Client: Which residue stands out at this site on the YokE-like PH domain-containing protein?

Consultant: An arginine on a strand, offering a positive charge beside a broad hydrophobic surface. The structures here are predicted, and every verdict on binding is computed from them rather than measured.

Client: Here is the target: MKKKSKEQLRVEKYFEENNVVHDGNYIYAIKRERNLNALLMSGLLGLIFKTGVQPYYILFRDDEILFFKVGAFGGIKEFSSRVDVKDIKKIVLKKGWLNYKLILEIKVDNKVKKEIINFLKINGKAWWIQNRNNLVEGGYFDRLKEKVDSRNLIEG

And here is the starting minibinder, of 67 residues: DRYQILKYFIKQAIKMSKAEGGPYAETVKKLKAMQKEVNGDPGMKAESVQDKIDVVGLVDLQIMKEQ

Co-folded model of the target and the binder:
């Protein structure tokens, strides 16, 4: 059993302390967000946040997807939002050169909101890479797409 | 100017990926290919620029966390 990194310990301690059940089903990702405020940061990090690139740990469950904001010094700062899978009207997972691009169209208050999420396809040193492999190669996104597409056919 | 920001992100990503070595060797090759594409297309559409910003920003963020 390999020693857990400091970052993994911070993230999983947050989940434990807040009674967030997880089982290899969360990853580090970025979500494109308009009007993100990172005005007090400078250099490369400040520019990244100013261009609408916001990092999250995202937890993927069968009936919901949970978004947790990354803290300035790592770990999880706070819970951000929940997407109910029954509200997802369209899901697309695209392979890029370096990334997977996940596009969700979600019904919110009789409107459809588009969320654009990117996470690494390349291998690196991070512990959550195995979780990514669990989700992608284990068929989670395929099953989610089938659920959404099947519901659209019945309801359409 | 998002195009100029993208060029900067790519340069930083290449620099940091080279410094990490090992698992990032293929990443360096892909970033250099992207750099050539971007530098060769100063009229690149805004959505294409933003798509690349998302990807390269993700790479930059991840490598900075690993340092």

How do they meet?

Consultant: The binder's first helix lies against target Leu44, Leu47 and Ile48, and its second against the loop bearing target Trp97 and Leu98. Its third crosses the strands, bringing acidic side chains to that arginine, Arg32. This design is our first baseline.

Client: What does Val59→Ala/Glu66→Ile do in the third helix?

Consultant: The mutant is predicted to bind far worse. Glu66 hydrogen-bonds to the backbone of target Lys125, which an isoleucine side chain cannot do. Alanine also gives up valine's faint contact with target Leu98 and Leu120, so either change could contribute.

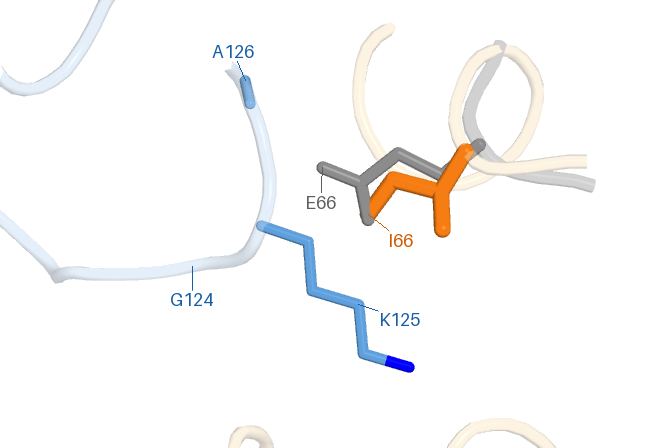
Glu66→Ile near target Gly124, Lys125 and Ala126, with the old side chain gray, the new one orange and target residues blue. These views use one predicted model apiece and draw its polar contacts as dashes; the text goes by what most predictions agree on, which may be fewer bonds.

Client: And Thr27→Ile/Glu37→Trp, in the second helix?

Consultant: Predicted binding is about the same. Ile27 keeps threonine's contact with target Ile122 and reaches Leu98, but binder Leu31 loses that same leucine, perhaps an even trade. Neither residue at position 37 engages the target steadily.

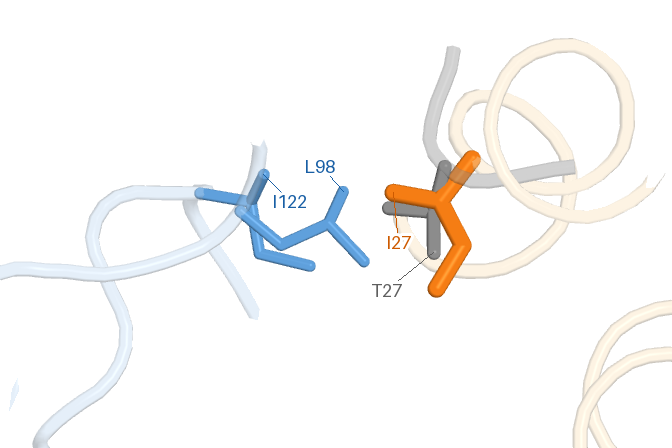
Thr27→Ile with target Leu98 and Ile122.

Client: How does Glu20→Met/Gln62→Leu fare?

Consultant: It is a poorer predicted binder. Methionine in the first helix cannot replace Glu20's salt bridge to target Lys125. In the third, Leu62 meets target Leu120 and Trp128 just as glutamine does, making the lost charge pair the likelier cause.

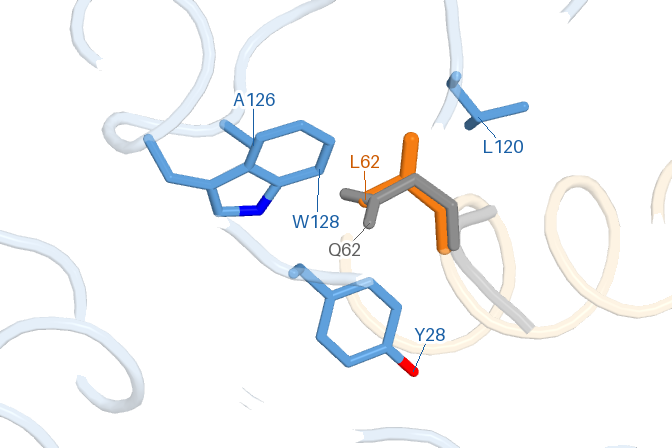
Gln62→Leu beside target Tyr28, Leu120, Ala126 and Trp128.

Client: What about Gln12→Glu/Val59→Leu?

Consultant: This mutant is predicted to bind about as well as the baseline. Position 12, in the first helix, touches target Leu44 with or without a charge. The longer Leu59 sits more firmly against target Leu120, without evident benefit.

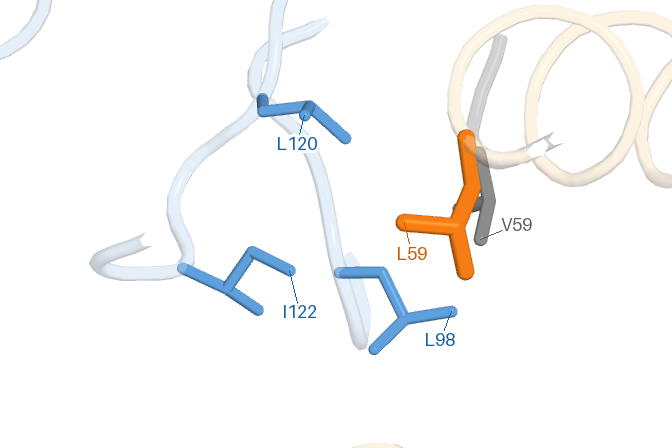
Val59→Leu among target Leu98, Leu120 and Ile122.

Client: Suppose we make Phe9→Met/Leu61→Phe.

Consultant: The result is a much poorer predicted binder. In the first helix, Phe9 spans target Leu44, Leu47 and Ile48, while methionine retains only Ile48. In the third, Phe61 adds target Tyr28, Ile30, Leu45 and Phe49 to leucine's partners. More contact need not mean a better fit, though the changes cannot be separated here.

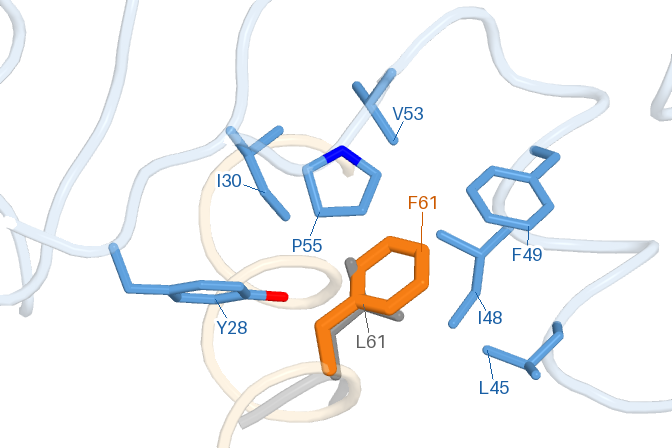
Leu61→Phe amid target Tyr28, Ile30, Leu45, Ile48, Phe49 and Pro55.

Client: What happens with Tyr8→Glu/Gln12→Lys, both in the first helix?

Consultant: It is predicted to bind worse. Tyrosine's ring covers target Leu44 and Leu47, whereas glutamate leaves them, and Lys12 only grazes Leu44. Charged side chains probably make a poor cover for these leucines.

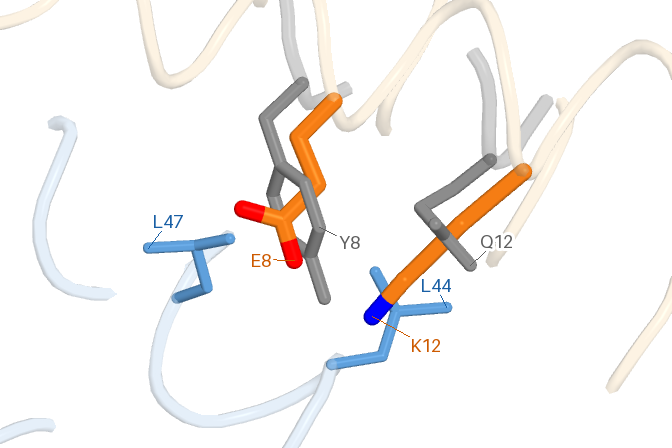
Tyr8→Glu/Gln12→Lys opposite target Leu44 and Leu47.

Client: And Leu61→Phe/Glu66→Gln?

Consultant: Far worse binding is predicted. Phe61 makes the same broad contacts as before. Gln66 abandons target Lys125 to hydrogen-bond with Tyr57 and Trp128, while binder Lys65 loses its salt bridge to target Glu7. Both Phe61 mutants suffer, which suggests the ring is too bulky, but neither isolates it.

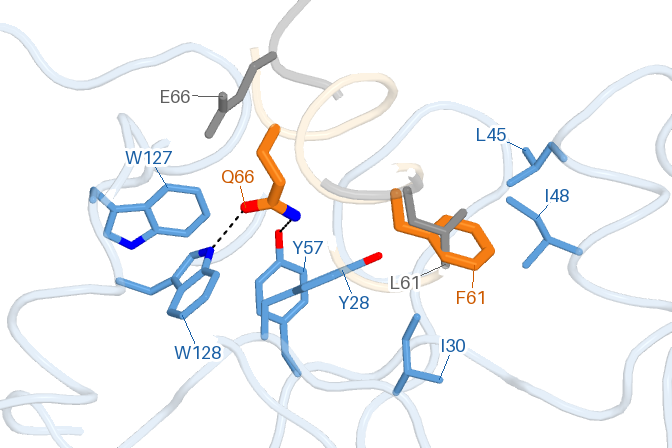
Leu61→Phe/Glu66→Gln with target Tyr28, Ile30, Leu45, Ile48, Tyr57 and Trp128.

Client: Where does Leu31→Ile/Gln62→Met land?

Consultant: It makes a poorer predicted binder. Ile31, in the second helix, still touches target Leu98, and Met62 keeps target Leu120 and Trp128 while adding Ile122. The contacts do not explain the decline.

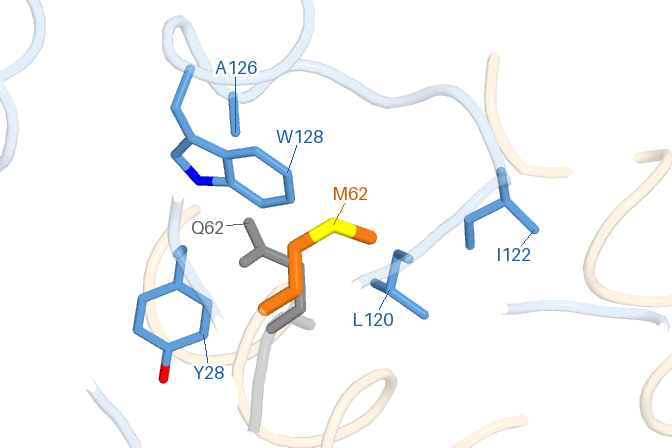
Gln62→Met near target Tyr28, Leu120, Ile122, Ala126 and Trp128.

Client: What of Asp54→Glu/Leu58→Val, in the third helix?

Consultant: This mutant is predicted to bind better, and becomes the baseline. Glu54 preserves the salt bridge to target Arg32, and its longer chain lies along Arg32 and Val53 instead of Ile30. Val58 keeps only Ile30 from leucine's wide footprint on the target strands, while binder Val59 settles against target Leu98 and Leu120. A smaller residue may let the helix seat more comfortably, though either change could be responsible.

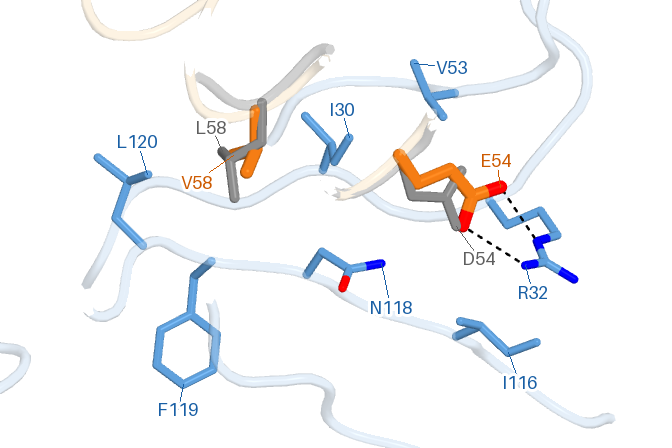
Asp54→Glu/Leu58→Val against target Ile30, Arg32, Val53, Asn118, Phe119 and Leu120.

Client: From there, what does Val55→Thr/Asp60→Leu give in the same helix?

Consultant: A better predicted binder, so both changes join the baseline. Threonine resembles valine in shape and keeps its contacts with target Leu98 and Asn99, but adds a hydrogen bond to Asn99. Leu60 replaces a charge beside target Leu44 with a hydrophobic group that also reaches Ile48. Binder Glu54 gains a hydrogen bond to target Asn118 too. Both changes plausibly suit their surroundings, and neither is tested alone.

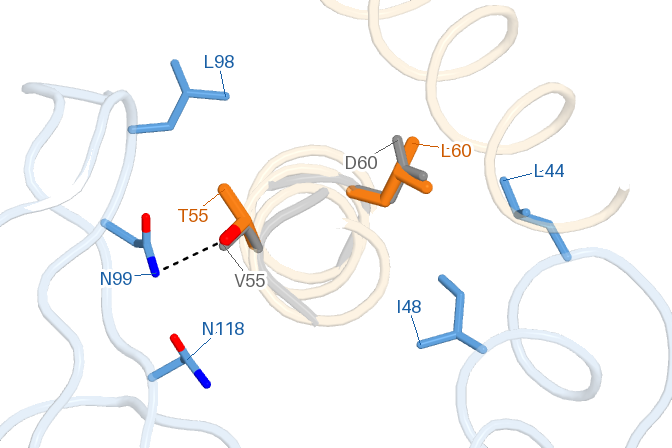
Val55→Thr/Asp60→Leu with target Leu44, Ile48, Leu98, Asn99 and Asn118.

Client: How about Leu61→Met/Glu66→Gln?

Consultant: That one is predicted to bind worse. Met61 keeps target Tyr28, Ile48 and Phe49 and adds Leu45 and Pro55. However, the baseline's Glu66 hydrogen-bonds to the backbone of target Lys125 and Ala126, which Gln66 merely brushes. Backbone NH groups attract a carboxylate more than a neutral amide, which may explain the loss.

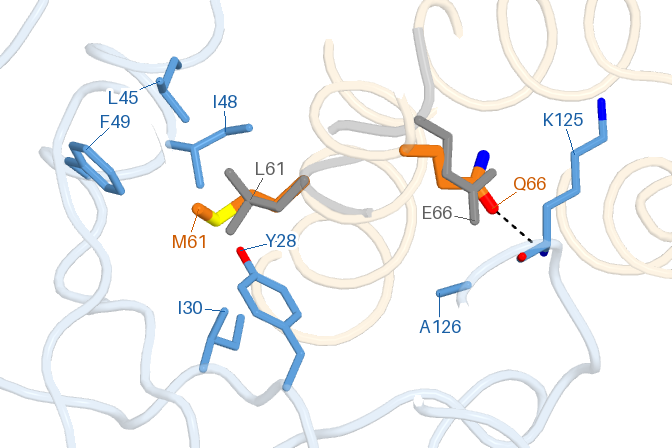
Leu61→Met/Glu66→Gln alongside target Tyr28, Ile48, Phe49, Lys125 and Ala126.

Client: What is the prediction for Glu54→Gln/Thr55→Leu?

Consultant: It is a far poorer predicted binder. Gln54 hydrogen-bonds to the backbone of target Gly52, but forfeits the Arg32 salt bridge and the Asn118 bond. Leu55 stays against target Leu98 and Asn99 without threonine's hydrogen bond. Similar packing apparently cannot replace those polar links.

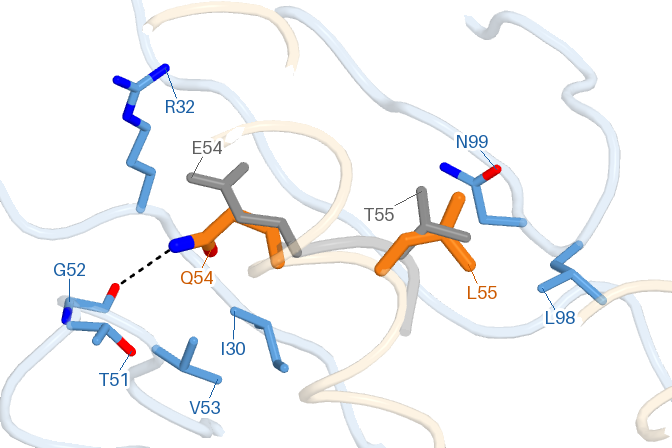
Glu54→Gln/Thr55→Leu near target Arg32, Gly52, Val53, Leu98 and Asn99.

Client: And Glu47→Asp/Gly57→Pro, also in the third helix?

Consultant: The mutant is predicted to bind much worse. The shorter Asp47 loses glutamate's salt bridge to target Arg32. Pro57 presses against target Ile48, which glycine hardly reaches, but proline lacks the backbone NH a helix needs and may distort it. Binder Arg2 also loses hold of target Thr51.

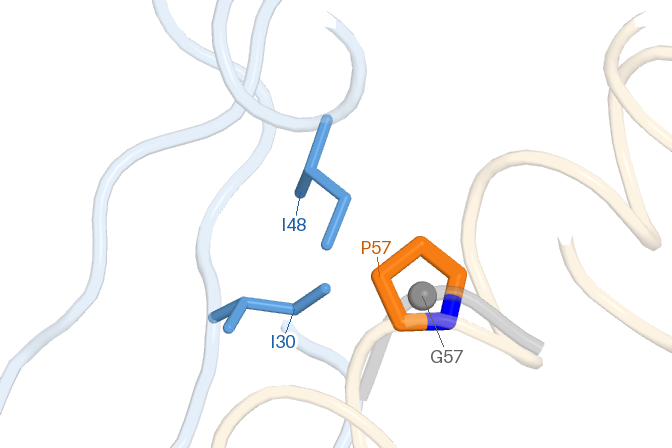
Gly57→Pro beside target Ile30 and Ile48.

Client: What follows from Glu54→Gln/Leu61→Arg?

Consultant: A much poorer predicted binder. Gln54 again gives up the salt bridge to target Arg32 and the bond to Asn118. Arg61 loses target Phe49 and puts a charge among Tyr28, Ile30 and Ile48, where shedding its water is probably costly.

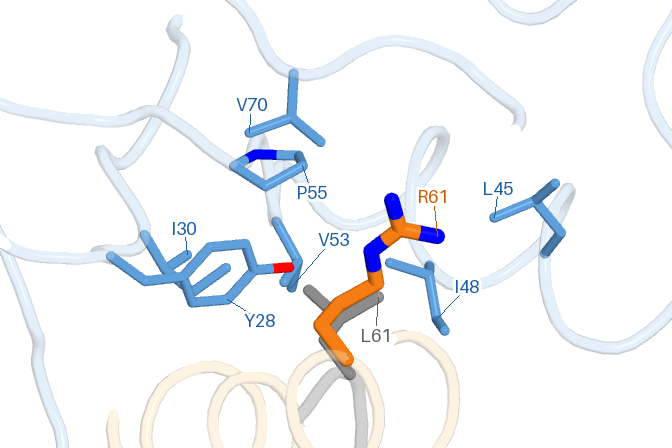
Leu61→Arg among target Tyr28, Ile30, Leu45, Ile48, Val53 and Pro55.

Client: How does Glu20→Tyr/Glu66→Gln compare?

Consultant: It is predicted to bind worse than the baseline. Tyr20 rests against target Lys125 but cannot form glutamate's salt bridge, and Gln66 again drops the backbone bonds to target Lys125 and Ala126. This loop seems to prefer acidic partners.

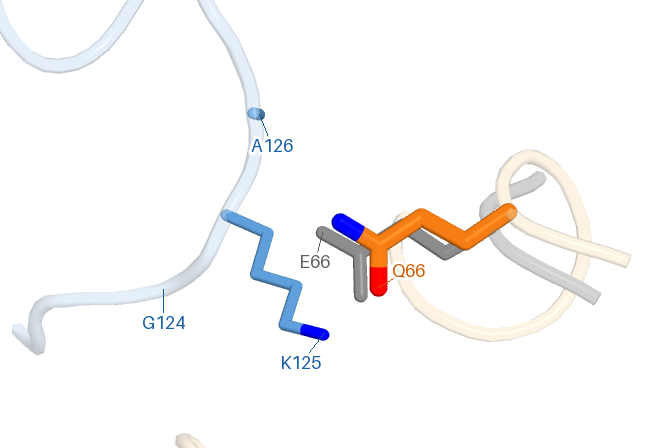
Glu66→Gln at target Gly124, Lys125 and Ala126.

Client: And Glu54→Tyr/Thr55→Leu?

Consultant: Here the mutant is a far poorer predicted binder. Tyr54 covers target Ile30, Arg32 and Val53 but loses the salt bridge and the Asn118 bond, while Leu55 loses the bond to target Asn99. Binder Glu47 also parts from Arg32, probably leaving the arginine's charge less well compensated.

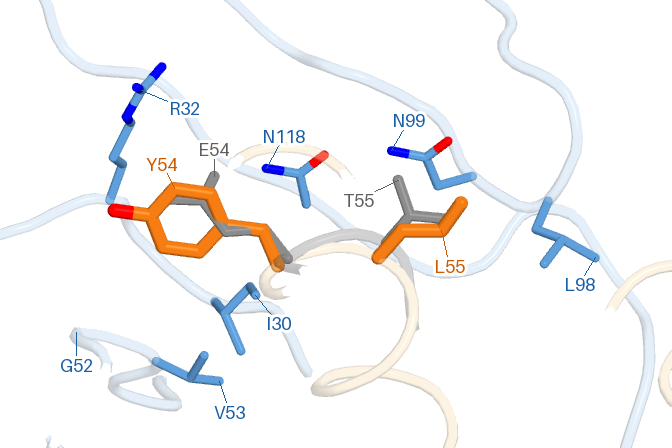
Glu54→Tyr/Thr55→Leu with target Ile30, Arg32, Val53, Leu98, Asn99 and Asn118.

Client: Which design is best overall?

Consultant: The one carrying Asp54→Glu/Val55→Thr/Leu58→Val/Asp60→Leu. It is predicted to bind far better than the starting design, with a confidently modelled interface.

Its sequence is: DRYQILKYFIKQAIKMSKAEGGPYAETVKKLKAMQKEVNGDPGMKAESVQDKIETVGVVLLQIMKEQ

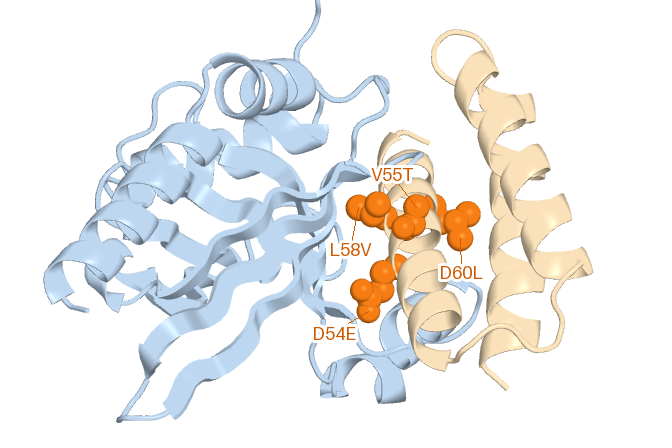
The final complex, with the target pale blue, the binder pale orange and the side chains that differ from the start as orange spheres.

Client: So what does this target want from a binder?

Consultant: The predictions favor acidic side chains at its basic spots. Binder Glu47, Asp51 and Glu54 gather around target Arg32, while Glu20 and Glu66 hold the Lys125 loop. Beside target Asn99, they favor a small hydrogen-bonding residue such as Thr55.

For the target helix bearing Leu44, Leu47 and Ile48, they favor hydrophobic cover from binder Tyr8, Phe9 and Leu60. Against the strands, modest size seems to suit: valine at binder position 58 and leucine at 61. Gln62 is worth keeping, while positions 27 and 37 appear tolerant.

The predictions argue against neutralizing those glutamates, shortening Glu47, placing a ring or a charge at position 61, or putting proline within the third helix. Because the changes come in pairs, each preference is an inference, and extra contacts alone are an unreliable guide to predicted binding.